# Tuning a nanobody against toxin ParE1

The starting design is a nanobody modelled against a helical face and the N-terminal segment of ParE1, a toxin from Caulobacter.

Target sequence: MKPYRLSRRAKADLDDIWTYSEQRWGVEQAADYARELQATIEMIAEHPGMGQPDENLRAGYRRCASGSHVVFYRVGVRVEIIRVLHQSMNARAHLG

Starting nanobody: QVQLVESGGGLVQPGGSLRLSCAASGFTIRDAAMGWYRQAPGKQRELVARFYVQRLTYYADSVKGRFTISGDNAKNTVYLQMNSLKPEDTAVYYCNAKLLKLLSTEPGEQYWGQGTQVTVSS

Predicted starting complex, target first:
């Protein structure tokens, strides 16, 4: 049984983060960054209430920071990871 | 072979302190979310603290401010510092490791130690 679900866009976000990080900093540092992201997602799945509510963005959404990115998620039967966006990005524009 | 070996349990008076250790072998603790669970007689096992990576940690409400989880990558060992102990903390304490699978929704492997008894009693 999977502890959480990734949306199609969230999968693409993670792939893009990996590709950018590897090209920019190399594989070892990309792996360290990915480890921090994965750990954050695992924490969210285990403790969905630890993130911040984001009702103004969309009802039922929550967010949690990881490094320079923000993990956006909602809680249903299982946690669903909606997007993983760089902290400088306009979340409303990228959820729409 | 993955092994988790706990130590540091014992009998202590209320208000006292103990430090539990969990020595890991067969994997590097930096690649896992390390945790401590406890189980009192007749109760379900409960998560006490988890160290996901670096300073990303979780504590059960009943132990916040009293317990601290930490890791020593050089010794491949995770610790639980337990201060201001109460009779309610009496339990067998288990070390747990959840291996992280990078950028994957598939569950990582989970491993458990044998447990170490903590008894808080006058």
């Amino acid at each position: 049984m999977k502890p959480y679900r990734l949306s199609r866009r969230a999968k693409a976000d993670l792939d893009d983060i990996w590709t950018y990080s590897e090209q920019r900093w190399g594989v070892e540092q990309a792996a360290d960054y990915a480890r921090e992201l994965q750990a954050t997602i695992e924490m969210i799945a285990e403790h969905p209430g630890m993130g911040q509510p984001d009702e103004n963005l969309r009802a039922g959404y929550r967010r949690c920071a990881s490094g320079s990115h923000v993990v956006f998620y909602r809680v249903g039967v299982r946690v669903e990871i909606i997007r993983v966006l760089h902290q400088s990005m306009n979340a409303r524009a990228h959820l729409g | 072979q993955v092994q988790l070996v706990e130590s540091g349990g014992g009998l202590v008076q209320p208000g006292g302190s103990l430090r539990l250790s969990c020595a890991a072998s067969g994997f590097t603790i930096r690649d896992a979310a390390m945790g401590w669970y406890r189980q009192a007689p007749g109760k379900q096992r409960e998560l006490v603290a988890r160290f996901y990576v670096q300073r990303l940690t979780y504590y059960a409400d009943s132990v916040k401010g009293r317990f601290t989880i930490s890791g020593d990558n050089a010794k491949n060992t995770v610790y639980l510092q337990m201060n201001s102990l109460k009779p309610e903390d009496t339990a067998v304490y288990y070390c747990n490791a959840k291996l992280l699978k990078l950028l994957s929704t598939e569950p990582g492997e989970q491993y458990w130690g044998q447990g170490t008894q903590v008894t808080v009693s006058s």

Numbering runs sequentially along each chain and follows no antibody scheme. In the binder's CDR1 loop, Arg30 and Asp31 form salt bridges with target Asp32 and Arg35. CDR2 covers the target from Glu36 to Met50, while CDR3 reaches from the helix around target Gln38 to the segment around Tyr4.

All structures here are computed, and every verdict on binding comes from a predicted interface score rather than a measurement. Each round makes replacements in the baseline, the best design so far.

## Round 1: Tyr52Met and Tyr58Ser

What happens when two CDR2 tyrosines become methionine and serine?

Prediction: The variant is far inferior by the score. Binder Tyr52 lay against target Met43 and His47 and hydrogen-bonded to Glu46 and His47, while binder Tyr58 touched His47 and Met50. The variant cannot be placed reliably, suggesting that at least one ring matters. The baseline stays.

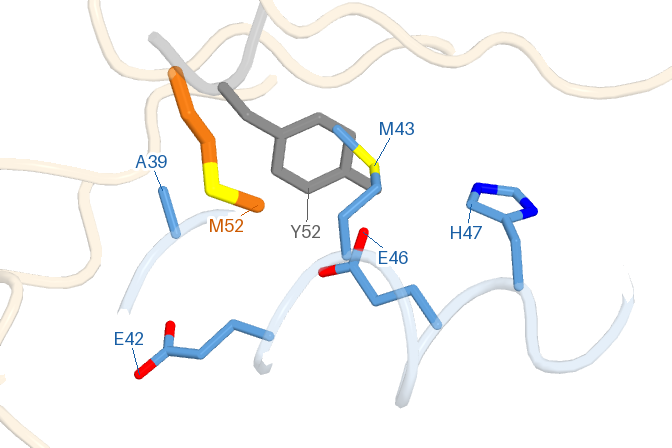
Tyr52Met, with the old side chain gray, the new one orange, and target residues including Met43, Glu46 and His47 blue. The close-ups each come from a single predicted structure, whose polar contacts are dashed; some don't hold up in repeat predictions, and the text doesn't count them.

## Round 2: Leu103Phe

How does phenylalanine fare in place of this CDR3 leucine?

Prediction: Computed binding is stronger. Leucine touched target Trp18 and Ala34; phenylalanine meets Leu14, Ala34 and Leu37, keeping the backbone hydrogen bond to Gln38. The larger ring probably fills this hydrophobic patch better, although binder Ser104 loses its own bond to Gln38. Leu103Phe joins the baseline.

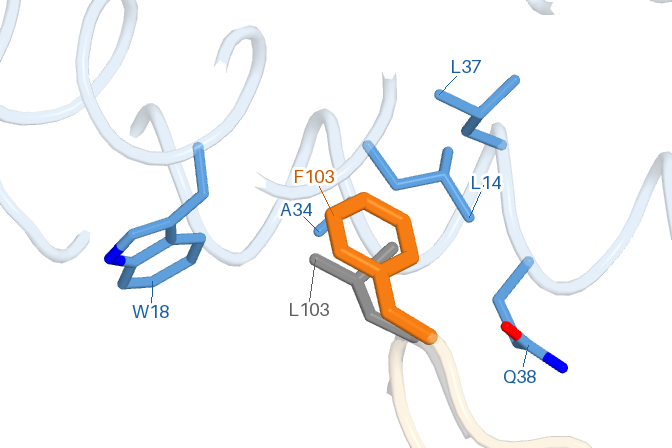
Leu103Phe among target Leu14, Trp18, Ala34, Leu37 and Gln38.

## Round 3: Leu56Val and Ser104Phe

What comes of a smaller residue in CDR2 and a larger one in CDR3?

Prediction: Modelled binding is much weaker, so neither is kept. Binder Leu56 rested on target Thr40 and Met43, and binder Ser104 made a backbone hydrogen bond to Tyr4. With no trustworthy pose for the variant, contacts cannot apportion the loss.

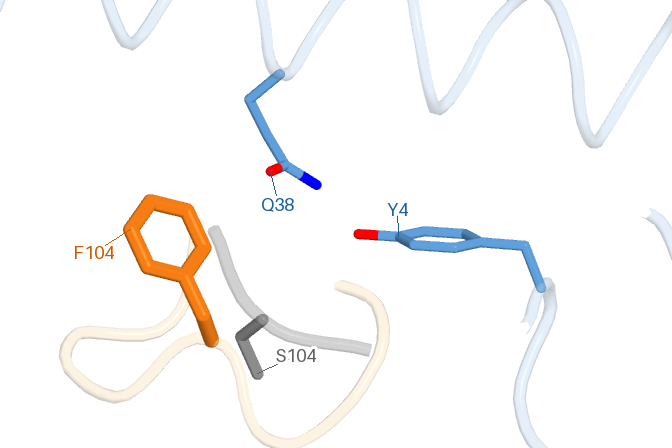
Ser104Phe near target Tyr4 and Gln38, with the variant laid onto the earlier design's pose.

## Round 4: Arg55Ser and Tyr58Phe

What if CDR2 gives up a positive charge and a hydroxyl?

Prediction: The score is about level, and the baseline stands. Neither arginine nor serine at binder position 55 touches the target consistently, and either ring at 58 leans on target His47.

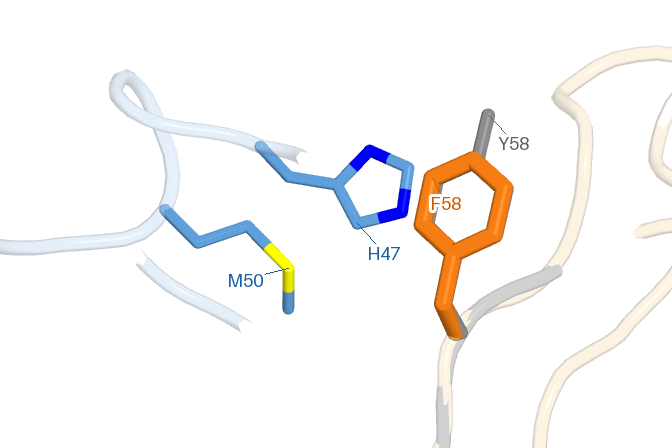
Tyr58Phe beside target His47 and Met50.

## Round 5: Ser104Phe

What does this CDR3 replacement do alone?

Prediction: It is far inferior by the score and is discarded. Serine's backbone bonded to target Tyr4, whereas the variant has no dependable placement. A bulky ring may keep the loop from lying close to the target.

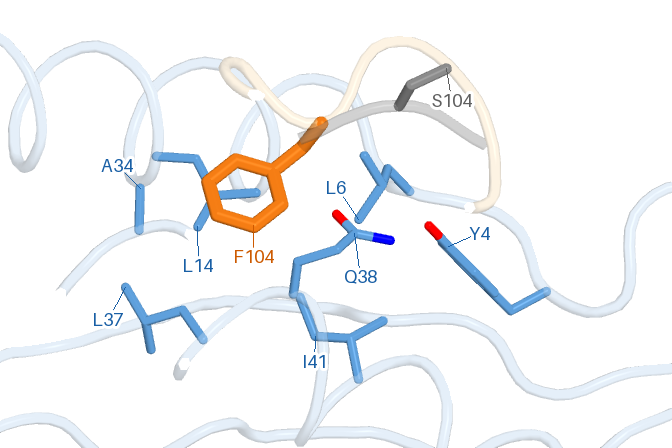
Ser104Phe with target Tyr4, Leu6, Leu37, Gln38 and Ile41.

## Round 6: Leu56Val and Thr105Val

How does the design respond to a new valine in both CDR2 and CDR3?

Prediction: Expected binding is weaker, leaving the baseline in place. Binder Val56 keeps target Met43 but loses Thr40. Binder Val105 retains threonine's contacts with target Tyr4 and Leu6, trading Arg5 for Lys2. This pair alone cannot separate the two effects.

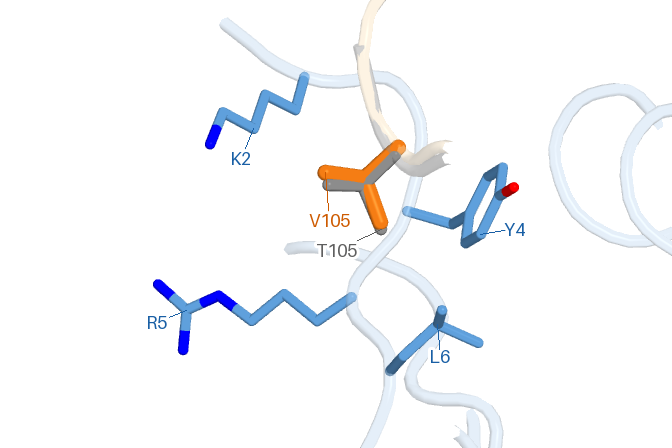
Thr105Val alongside target Lys2, Tyr4, Arg5 and Leu6.

## Round 7: Leu56Val

What follows from shortening only this CDR2 leucine?

Prediction: The variant is inferior by the score and is set aside. Valine reaches target Met43 but no longer Thr40, and binder Tyr52 loses its hydrogen bond to target His47. Leucine's length seems to help seat the surrounding loop.

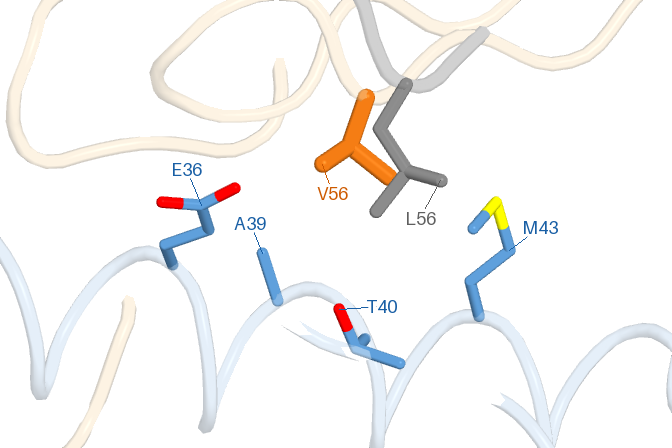
Leu56Val facing target Glu36, Ala39, Thr40 and Met43.

## Round 8: Tyr58Phe and Ser104Phe

How do these phenylalanines in CDR2 and CDR3 fare together?

Prediction: Computed binding is far weaker, and the baseline holds. Binder Phe58 keeps target His47 and adds Met43, but position 104 loses its bond to target Tyr4 and finds no lasting partner. Given round 5, Ser104Phe is the likely cause.

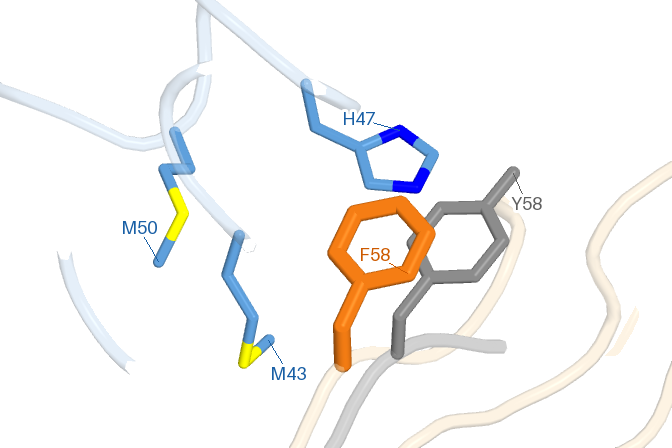
Tyr58Phe with target Met43, His47 and Met50.

## Round 9: Tyr58Phe

Does removing just this CDR2 hydroxyl make a difference?

Prediction: Modelled binding is essentially unchanged. The ring still meets target His47 and also touches Met50, so the hydroxyl appears dispensable. The baseline keeps tyrosine.

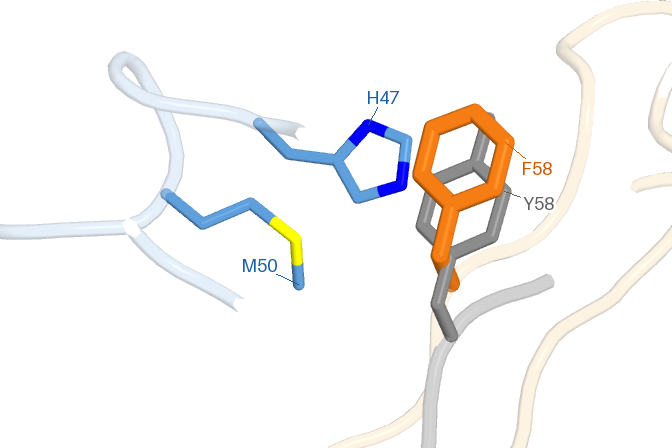
Tyr58Phe next to target His47 and Met50.

## Round 10: Lys98Arg

What happens when one positive side chain replaces another in CDR3?

Prediction: The two designs score about the same, and lysine stays. It only grazed target Glu46, whereas arginine forms salt bridges with Glu42 and Glu46. Binder Arg55 also gains one with target Glu36. These contacts do not explain the flat result, though exposed ion pairs often contribute little.

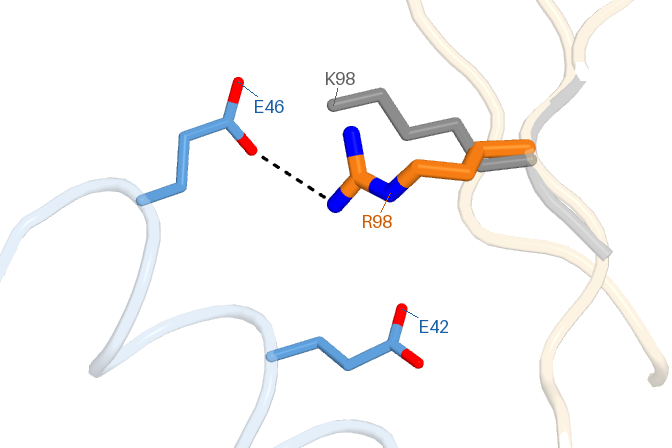
Lys98Arg with target Glu42 and Glu46.

## Round 11: Arg55Ser

What is the effect of this CDR2 serine by itself?

Prediction: Expected binding is about equal, so the baseline is retained. Arginine had no consistent partner, and serine merely brushes target Glu36. The position appears peripheral.

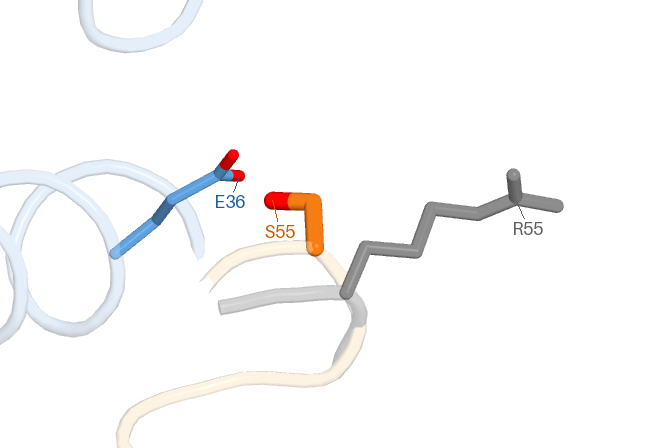
Arg55Ser near target Glu36.

## Round 12: Leu56Thr

How does polar threonine compare with leucine in CDR2?

Prediction: Threonine is inferior by the score and is not adopted. Like valine, it holds target Met43 and gives up Thr40. Both replacements are short and beta-branched, which points to reach or shape more than polarity.

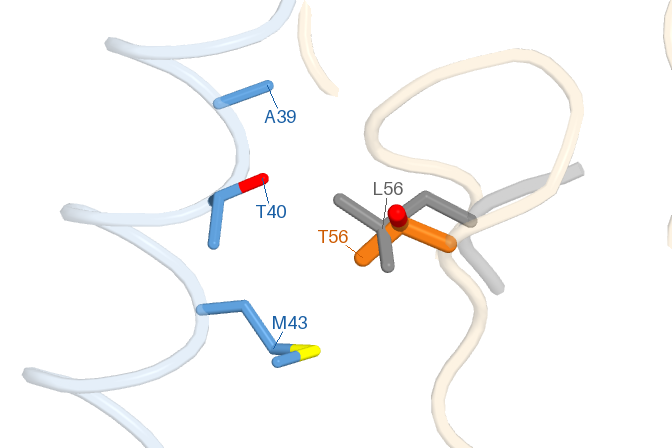
Leu56Thr opposite target Ala39, Thr40 and Met43.

## Round 13: Asp31Met and Arg50Tyr

What if charged residues in CDR1 and CDR2 become neutral?

Prediction: Modelled binding is much weaker, and both are dropped. Binder Met31 touches target Arg35 without aspartate's salt bridge. Binder Tyr50 exchanges arginine's bridge to target Glu46 for contact with Met43 and a hydrogen bond to the Ala39 backbone. Binder Tyr52 also loses its hold on Met43 and Glu46. Lost charge pairing may unsettle the interface, but neither replacement is isolated.

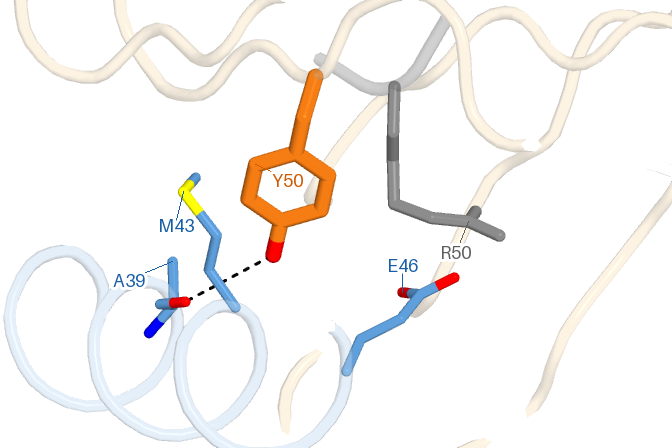
Arg50Tyr with target Ala39, Met43 and Glu46.

## Round 14: Leu56Val and Tyr58Phe

How do these two CDR2 replacements combine?

Prediction: The pair is inferior by the score, so the baseline remains. Binder Phe58 preserves the contact with target His47, but Val56 loses steady contact with both Thr40 and Met43. Rounds 7 and 9 implicate the valine.

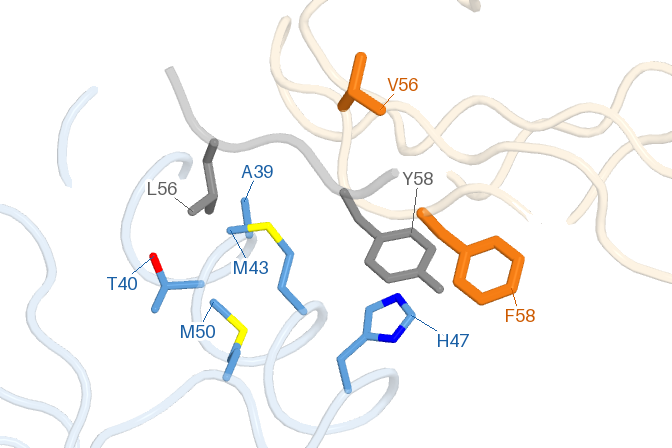
Leu56Val and Tyr58Phe with target Thr40, Met43, His47 and Met50.

## Round 15: Tyr52Ile

What does an aliphatic side chain do in place of this CDR2 ring?

Prediction: Computed binding is far weaker, and tyrosine stays. Isoleucine touches only target Ala39, giving up contact with Met43 and His47 and the hydrogen bonds to Glu46 and His47. Tyrosine's mix of broad surface and polar tip probably anchors CDR2, consistent with round 1.

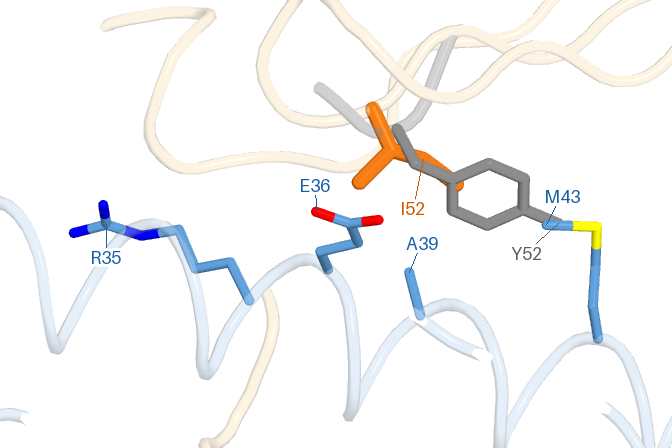
Tyr52Ile near target Arg35, Glu36, Ala39 and Met43, with the old binder laid onto the new pose.

## Round 16: Val53Ser and Gln54Ser

What results from two neighboring serines in CDR2?

Prediction: The variant is superior by the score and becomes the baseline. Binder Val53 lay against target Glu36 and Ala39, whereas Ser53 hydrogen-bonds to Glu36. A hydroxyl plausibly suits that carboxylate better than a hydrocarbon does. Position 54 has no stable contact before or after, but it could influence loop shape, so the credit belongs to the pair.

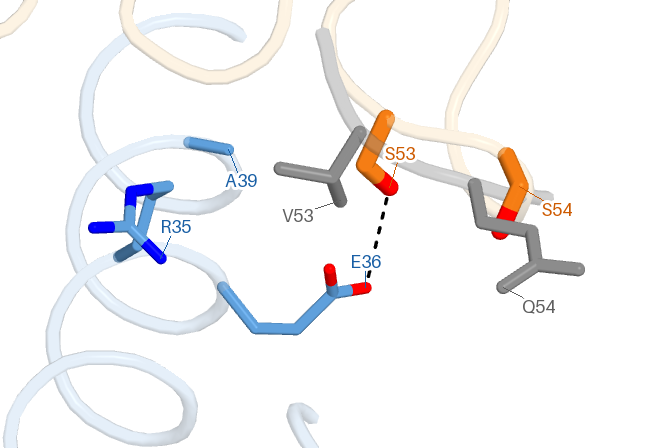
Val53Ser and Gln54Ser beside target Arg35, Glu36 and Ala39.

## Round 17: Leu56Val

How does valine fare with the two serines now nearby?

Prediction: Expected binding is weaker, and leucine is kept. In this baseline it spans target Ala39, Thr40 and Met43, while valine reaches only Met43, again suggesting that length matters.

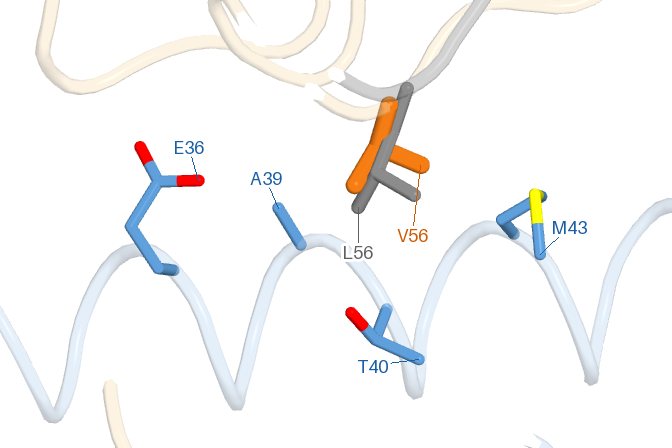
Leu56Val with target Glu36, Ala39, Thr40 and Met43.

## The resulting design

The best design carries Val53Ser, Gln54Ser and Leu103Phe. Its predicted binding is much stronger than the starting design's, and its interface is modelled with moderate confidence.

Final nanobody: QVQLVESGGGLVQPGGSLRLSCAASGFTIRDAAMGWYRQAPGKQRELVARFYSSRLTYYADSVKGRFTISGDNAKNTVYLQMNSLKPEDTAVYYCNAKLLKLFSTEPGEQYWGQGTQVTVSS

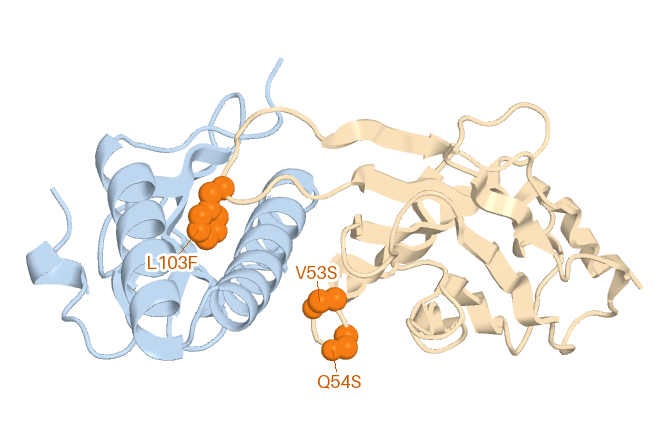
The final complex, with the target pale blue, the binder pale orange and side chains that differ from the start as orange spheres.

## What ParE1 wants from a binder

In CDR2, the predictions favor tyrosine at 52 against target Met43, Glu46 and His47, leucine at 56 to span Thr40 and Met43, and serines together at 53 and 54 near Glu36. In CDR3, they favor phenylalanine at 103 for the hydrophobic patch of target Leu14, Ala34 and Leu37, followed by a small serine at 104 whose backbone bonds to Tyr4.

They are indifferent to Arg55Ser, Tyr58Phe and Lys98Arg, so an extra salt bridge is no guarantee of a gain. They argue against losing the tyrosine at 52, shortening 56, placing a bulky ring at 104, or jointly removing the charges at 31 and 50 that pair with target Arg35 and Glu46.